Scientist: How does a binder grip a sheet where acidic side chains sit beside exposed hydrophobic ones? Covering the greasy parts risks stripping water from the charges. That is the problem on this LytTR family transcriptional regulator from Eubacteriales.

The target sequence is: MKFKISVSDEKYSELEAFLKDHGIEISEEAEYEITERKGSSEFLSVRNEKKERISLSTAEIVFIEAFGKDIEIHTMQDTFYSSDRMYQIEALLDTKEFIRISKSVIISRGHVKKIRPTLSMKFVLTLTNGVQVDVTRSYYAEFKKFYNI

The starting minibinder, 94 residues long, is: MKKISKEKIEKVIRAGKGAARREVRRIEDDDPNFEKSEQKGYSYKVYREEKDGETRFIVIVNVEKVIKSGGKYKKLNYKFTFLVDSKLYIYQLN

Modelled complex:
Amino acid sequence: MKFKISVSDEKYSELEAFLKDHGIEISEEAEYEITERKGSSEFLSVRNEKKERISLSTAEIVFIEAFGKDIEIHTMQDTFYSSDRMYQIEALLDTKEFIRISKSVIISRGHVKKIRPTLSMKFVLTLTNGVQVDVTRSYYAEFKKFYNI
Amino acid sequence: MKKISKEKIEKVIRAGKGAARREVRRIEDDDPNFEKSEQKGYSYKVYREEKDGETRFIVIVNVEKVIKSGGKYKKLNYKFTFLVDSKLYIYQLN
Repeated sequence: MKFKISVSDEKYSELEAFLKDHGIEISEEAEYEITERKGSSEFLSVRNEKKERISLSTAEIVFIEAFGKDIEIHTMQDTFYSSDRMYQIEALLDTKEFIRISKSVIISRGHVKKIRPTLSMKFVLTLTNGVQVDVTRSYYAEFKKFYNI
Repeated sequence: MKKISKEKIEKVIRAGKGAARREVRRIEDDDPNFEKSEQKGYSYKVYREEKDGETRFIVIVNVEKVIKSGGKYKKLNYKFTFLVDSKLYIYQLN
């Protein structure tokens, strides 16, 4: 069984030596690939409306919205709350599944239902829970790249 | 006519509140001279509407703010009217 290694230079030598010591073949053309897991979390520690701590699966998140110091984390059915700052929450999220679209909003890739471009270099998104949010001008280019549009 | 749970009404109110906050944010983001704002008051009214066998809600949200724009303070009162359908989709009516 062959593996392609796609890890940081810091980790490559150690991983290569380990695989070779165990008789595992390394190939750039291998069907299977070894990558570094990013420091993202599958769960967020949040609070419900009763202020109870909940371990929320990030797979359930539709979008995250800031209003001043208050962070709201929205799922299809419920809203949860966090006292963390937006940048702290963003750092815990998988960048392949979540993107910040404005100063105030992070969305989940899988929960965008409609994307409507505007003439002012913005997008209006309709999310799977019916909420509409704006991709602001500062985030326009990154959003286009994220969705390859 | 069916009773509507307290939890459903709370979700409808939250949807209207969220929509109002997002609309105010959009208005403030579109002001090139905007500096800061402070919310001074918030109120809402919810009306139930039955149409074609569907229960929908009219949510009227009033938001009082003091804003600083172009170096000057102003008091503003926003009034938004939303329709929230049975699937919790929100439509702005004004």

Colleague: All structures and binding effects here are predictions, not experimental results. The binder starts with arginines on its first helix facing target glutamates, and its fourth strand touching the target too. Every swap is in the binder, and each step is compared with the parent, the best design so far.

Scientist: What about arginine 25 to leucine, with tyrosine 89 to glutamate?

Colleague: Arg25, on the helix, forms a salt bridge with the target's Glu65, hydrogen-bonds to its Ala66 backbone, and rests against its Glu65, Phe67 and Ser104. Tyr89, on the fourth strand, hydrogen-bonds to target Lys113 and lies against Asn129 and Gly130. The variant ranks far lower, with no reliable placement on the target. Leucine cannot make arginine's polar bonds, though either swap could be responsible.

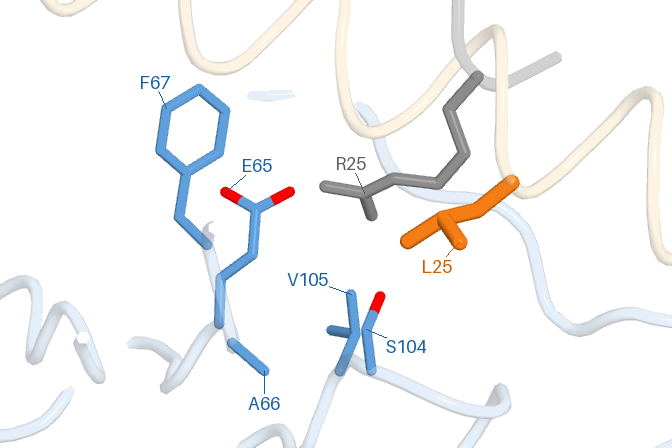
Arginine 25 to leucine, with the old side chain gray, the new one orange, and target residues including Glu65 and Phe67 blue. Only one of the repeated predictions is pictured each time, with dashes for its possible hydrogen bonds; some don't hold up in repeat predictions, and the text doesn't count them.

Scientist: And lysine 11 to threonine, with arginine 25 to serine?

Colleague: Lys11, earlier on the helix, only grazes target Gln77 and Asp78, while Arg25 pairs with target Glu65. This is a far poorer predicted binder, and its position is uncertain. Serine can hydrogen-bond, but probably lacks the reach and charge to stand in.

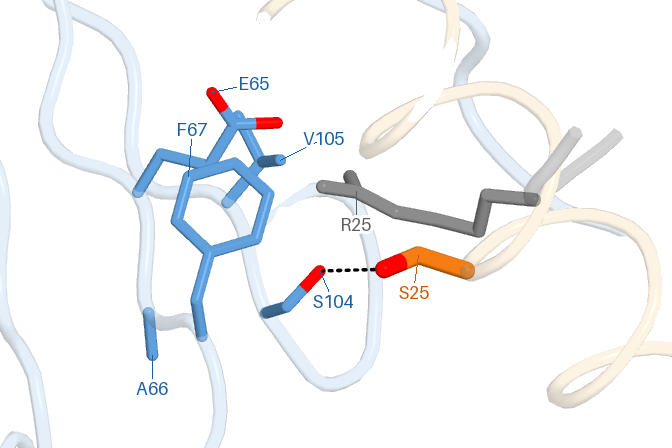
Arginine 25 to serine, near target Glu65, Ala66 and Ser104.

Scientist: How about glutamate 10 to asparagine and arginine 25 to glutamine?

Colleague: The helix's Glu10 has no lasting target contact, whereas Arg25 reaches both the target's Glu65 and its backbone. The step comes out far behind in the prediction, without a dependable complex. Glutamine is longer than serine but still neutral, so polarity alone seems insufficient.

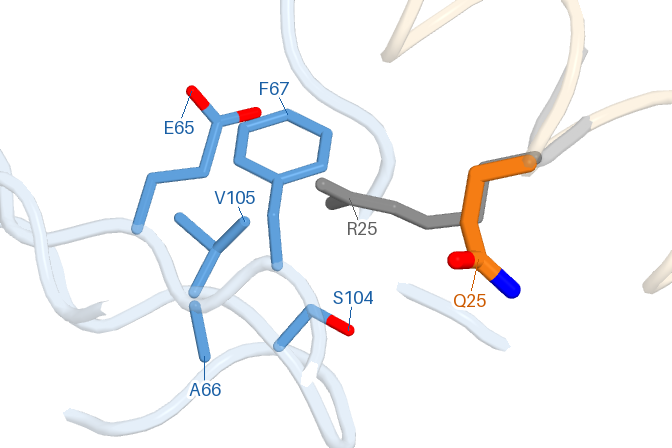
Arginine 25 to glutamine, overlaid on the parent's pose by target Glu65 and Ala66.

Scientist: What happens with arginine 21 to glycine and leucine 88 to phenylalanine?

Colleague: Arg21, on the helix, lies against target Phe67 and forms a salt bridge with Glu72. Leu88, on the fourth strand, brushes target Asn129. The pair ranks far lower and cannot be placed with confidence. Glycine removes a side chain suited to both ring and acid, and may also loosen the helix.

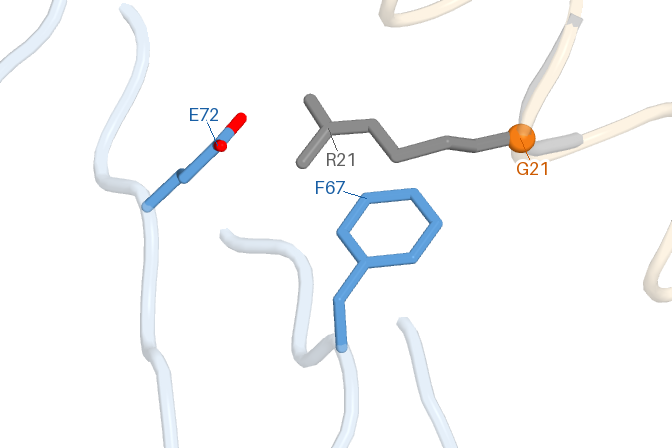
Arginine 21 to glycine, overlaid on the parent's pose by target Phe67 and Glu72.

Scientist: And arginine 14 to lysine, with arginine 22 to isoleucine?

Colleague: Both are on the helix. Arg14 pairs with target Glu49; Arg22 pairs with target Glu65 and presses against it and Val131. The result is a much poorer predicted binder with no clear docking position. Lysine keeps its position's charge, so I suspect the isoleucine more.

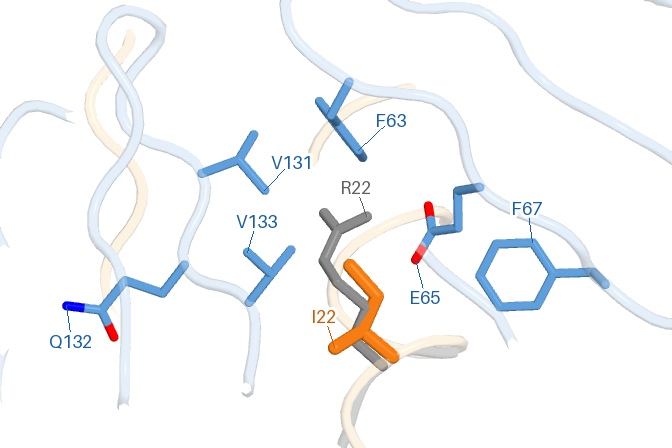
Arginine 22 to isoleucine, overlaid on the parent's pose near target Glu65 and Val131.

Scientist: What of arginine 22 to leucine and arginine 25 to phenylalanine?

Colleague: These arginines share target Glu65 as a salt-bridge partner. The variant falls far behind in the prediction, and no trustworthy contacts emerge. Hydrophobic replacements would plausibly cover that carboxylate without compensating its charge.

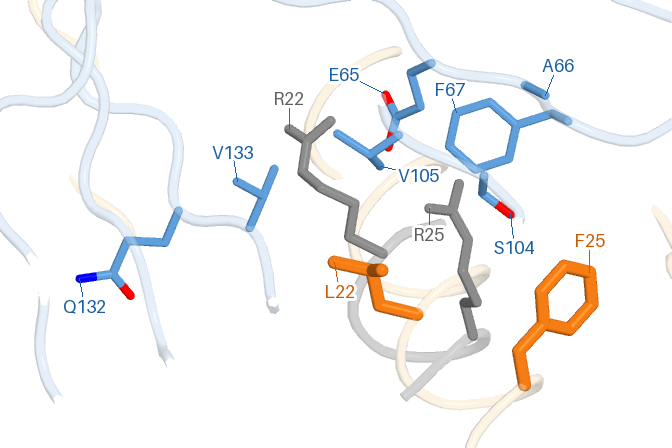
Arginine 22 to leucine and arginine 25 to phenylalanine, overlaid on the parent's pose near target Glu65 and Phe67.

Scientist: Suppose it is arginine 22 to methionine and arginine 25 to asparagine?

Colleague: The same bridges to target Glu65 are involved. This ranks far lower, with its placement unresolved. A flexible chain and a neutral amide apparently cannot replace the positive charges.

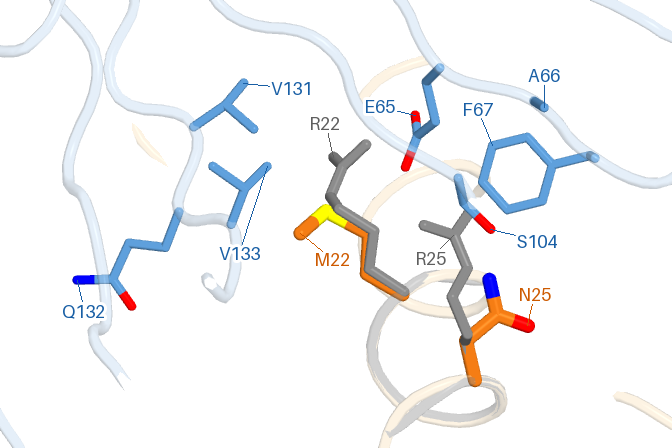
Arginine 22 to methionine and arginine 25 to asparagine, overlaid on the parent's pose near target Glu65 and Val131.

Scientist: And arginine 21 to asparagine, with arginine 25 to leucine?

Colleague: Both arginines touch target Phe67, while pairing with its Glu72 and Glu65 respectively. The variant is a far poorer predicted binder, lacking a convincing pose. Losing charge partners around the ring is a likely cause.

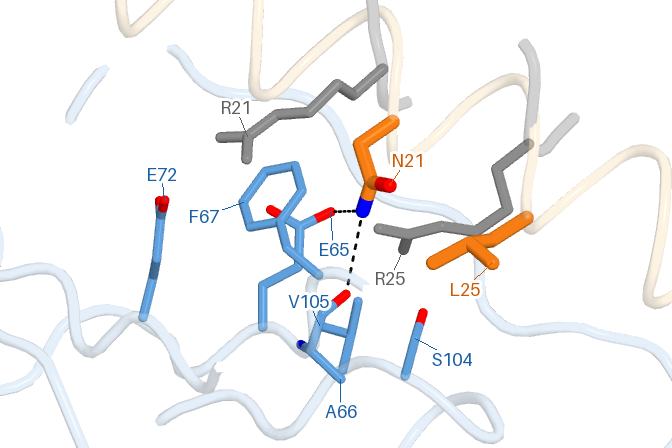
Arginine 21 to asparagine and arginine 25 to leucine, with target Glu65, Phe67 and Glu72.

Scientist: How do arginine 14 to histidine and arginine 25 to lysine fare?

Colleague: Arg14 bridges to target Glu49, and Arg25 to target Glu65. The step ranks lower, though less drastically than the earlier ones, and its pose is still uncertain. Lysine's charge may soften the loss, while its amine cannot match the spread of hydrogen bonds from arginine's flat guanidinium group. The histidine clouds that reading.

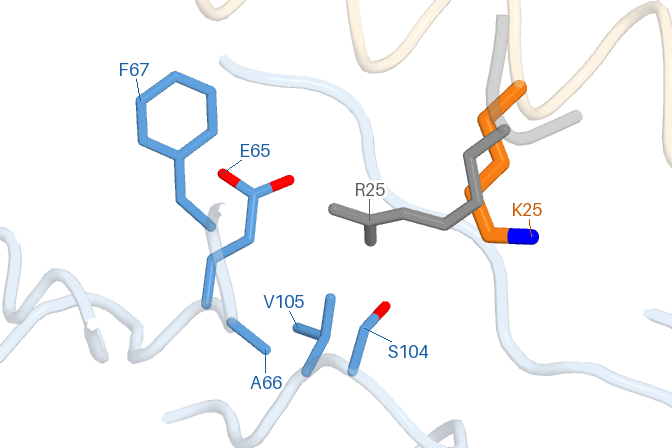
Arginine 25 to lysine, beside target Glu65 and Ala66.

Scientist: What about arginine 25 to leucine with leucine 88 to glutamate?

Colleague: Arg25 holds target Glu65 and Ala66, while Leu88 hardly reaches target Asn129. This comes out far behind in the prediction, with no settled arrangement. Leucine at 25 has now fared badly with different companions, which points toward that swap.

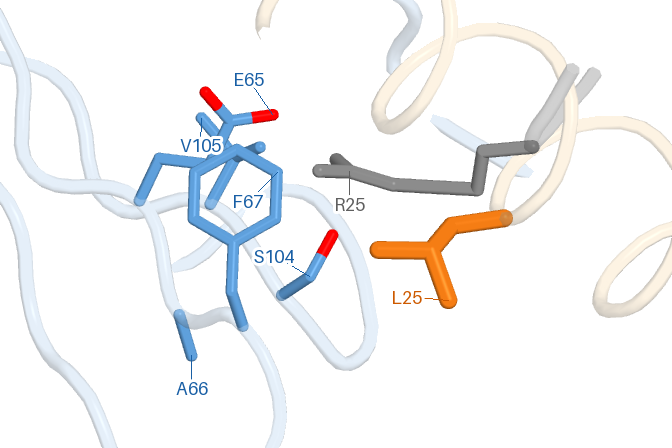
Arginine 25 to leucine, near target Glu65, Phe67 and Ser104.

Scientist: And arginine 25 to phenylalanine, with tyrosine 89 to asparagine?

Colleague: Arg25 touches target Phe67 as well as Glu65, and Tyr89 lies on target Asn129 and Gly130. The design ranks much lower and has no credible docking. Any gain from pairing aromatic rings seems unable to offset what the two swaps remove.

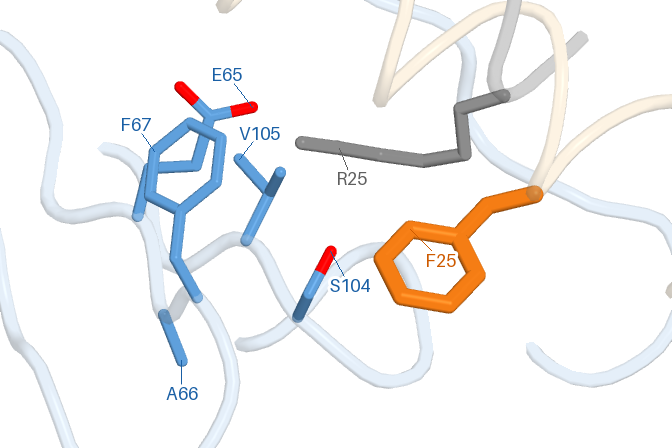
Arginine 25 to phenylalanine, beside target Glu65 and Phe67.

Scientist: What comes of arginine 14 to valine and arginine 21 to glutamine?

Colleague: Those arginines pair with target Glu49 and Glu72 respectively. It is a far poorer predicted binder with no reliable pose, perhaps because neither salt bridge can form. The starting design remains the parent.

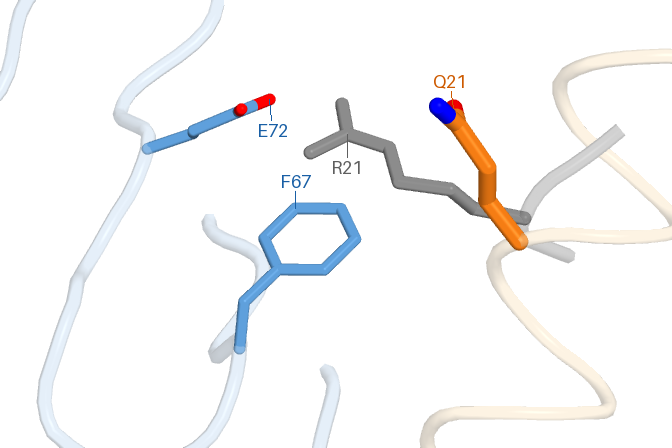
Arginine 21 to glutamine, near target Phe67 and Glu72.

Scientist: And arginine 14 to leucine, with leucine 88 to arginine?

Colleague: Arg14 pairs with target Glu49, and Leu88 skims target Asn129. This ranks higher, and both swaps enter the new parent. Leu14 has no persistent contact, and Arg88 only brushes target Asn129 and Gly130. Binder Asp29 gains a salt bridge to target Lys103, while binder Asp30 loses its bridge to target Lys122. Arg25 stops packing against target Glu65 but keeps their salt bridge. The Glu49 pairing appears dispensable, though the contacts do not clearly explain the gain.

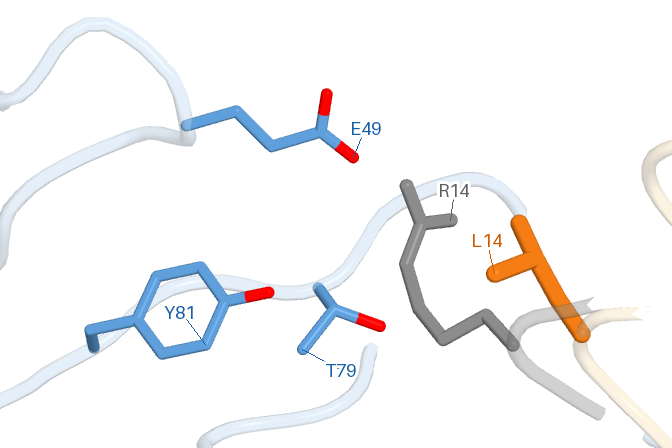
Arginine 14 to leucine, with target Glu49, Thr79 and Tyr81.

Scientist: From that parent, what about arginine 22 to isoleucine and arginine 25 to isoleucine?

Colleague: Both bridge to target Glu65 and touch Phe67, with Arg22 also against target Val131. The step lands far behind in the prediction, without a believable complex. Leaving Glu65 without these partners is again a likely reason.

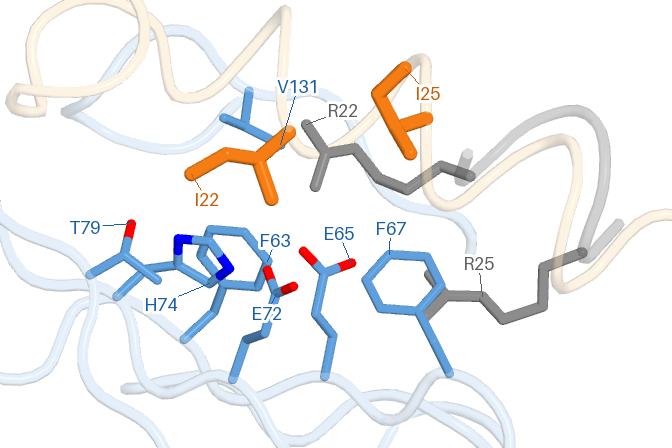
Arginines 22 and 25 to isoleucine, overlaid on the parent's pose near target Glu65, Phe67 and Val131.

Scientist: How about leucine 83 to isoleucine and arginine 88 to glycine?

Colleague: Leu83, on the third strand, makes no regular target contact, and Arg88 grazes target Asn129 and Gly130. This is a far better predicted binder and becomes the parent. The binder shifts, with Gly88 just reaching target Met76 and Gln77 and Ile83 still lacking a steady partner. Binder Lys11 now rests on target Asp78, and binder Leu14 on target Thr79. Arg25 trades packing against target Ser104 for a hydrogen bond to it, and Arg22 leaves target Phe67 and Val131. Glycine's small size or flexibility may let the strand settle differently, but Ile83 could contribute through the fold.

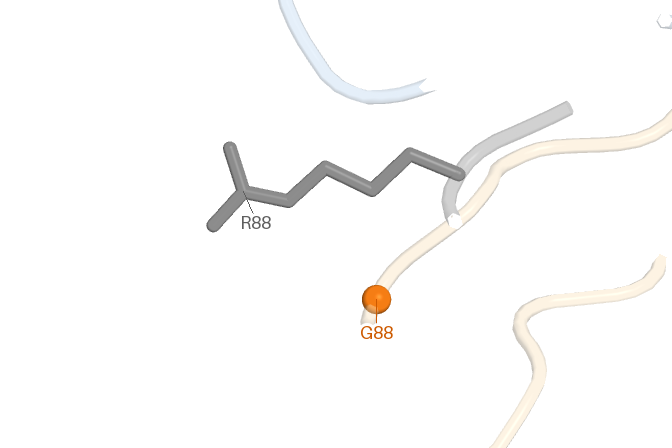
Arginine 88 to glycine, with the old binder overlaid on the new pose and no target residue near enough to draw.

Scientist: And tyrosine 89 to arginine, with glutamine 92 to threonine?

Colleague: Tyr89 now lies against target Met76 and Gln77. Gln92, on the same strand, shares a backbone hydrogen bond with target Asn129 and touches Gly130. The variant ranks far lower. Both new residues keep those contacts, although binder Leu14 loses target Thr79. That hardly explains so large a drop; arginine may suit the methionine less well than an aromatic ring does.

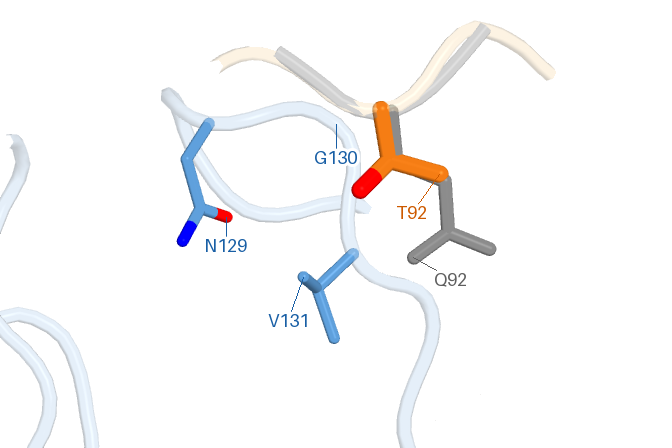
Glutamine 92 to threonine, beside target Asn129, Gly130 and Val131.

Scientist: What about arginine 25 to valine and isoleucine 90 to arginine?

Colleague: Arg25 bonds to target Glu65, Ala66 and Ser104, while Ile90, on the fourth strand, hydrogen-bonds backbone to backbone with target Met76. This comes out far behind in the prediction, with no secure placement, so the parent stays. Valine cannot supply Arg25's polar bonds, and Arg90 might disturb the strand.

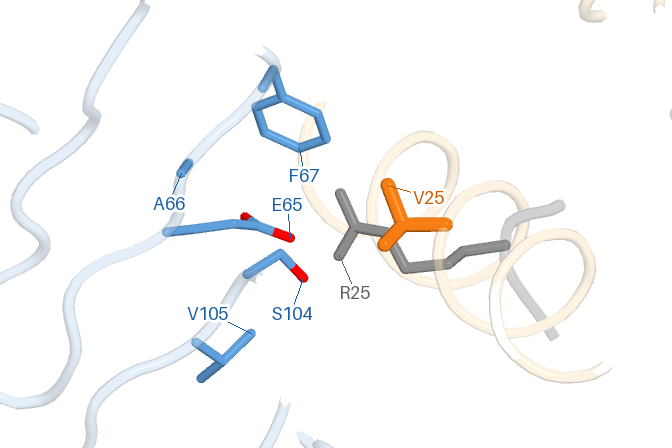
Arginine 25 to valine, near target Glu65, Ala66 and Ser104.

Scientist: Which design is best overall?

Colleague: The one carrying arginine 14 to leucine, leucine 83 to isoleucine and leucine 88 to glycine. It is a far better predicted binder than the start, with a confidently modelled interface.

Its sequence is: MKKISKEKIEKVILAGKGAARREVRRIEDDDPNFEKSEQKGYSYKVYREEKDGETRFIVIVNVEKVIKSGGKYKKLNYKFTFIVDSKGYIYQLN

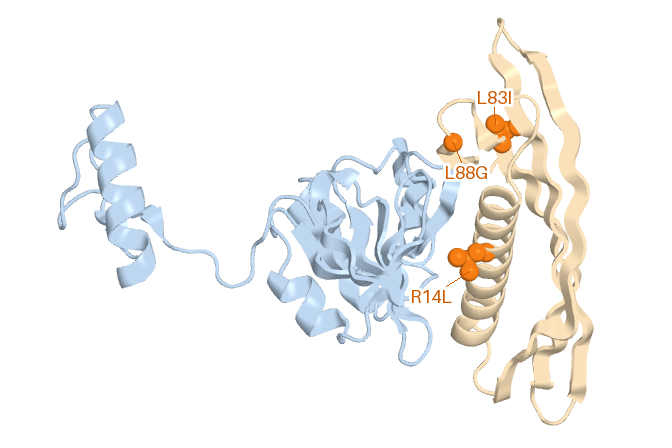
The final complex, with the target pale blue, the binder pale orange, and side chains that differ from the start as orange spheres.

Scientist: So what does this target want from a binder?

Colleague: The predictions favor arginines at helix positions 21, 22 and 25, combining reach, charge and hydrogen bonding. All converge on target Glu65, with Arg21 also meeting target Glu72 and Phe67, and Arg25 target Ala66 and Ser104. On either side, binder Lys11 and Arg26 pair with target Asp78 and Asp134 respectively, and leucine at 14 rests on target Thr79.

On the fourth strand, they favor tyrosines at 89 and 91 against target Met76, with the backbones of 90 and 92 bonded to target Met76 and Asn129. That arrangement comes with glycine at 88 and isoleucine at 83. They disfavor neutral replacements for the central arginines, probably even lysine at 25, and arginine at 89 combined with threonine at 92. Since the swaps all come in pairs, each single-position preference remains an inference.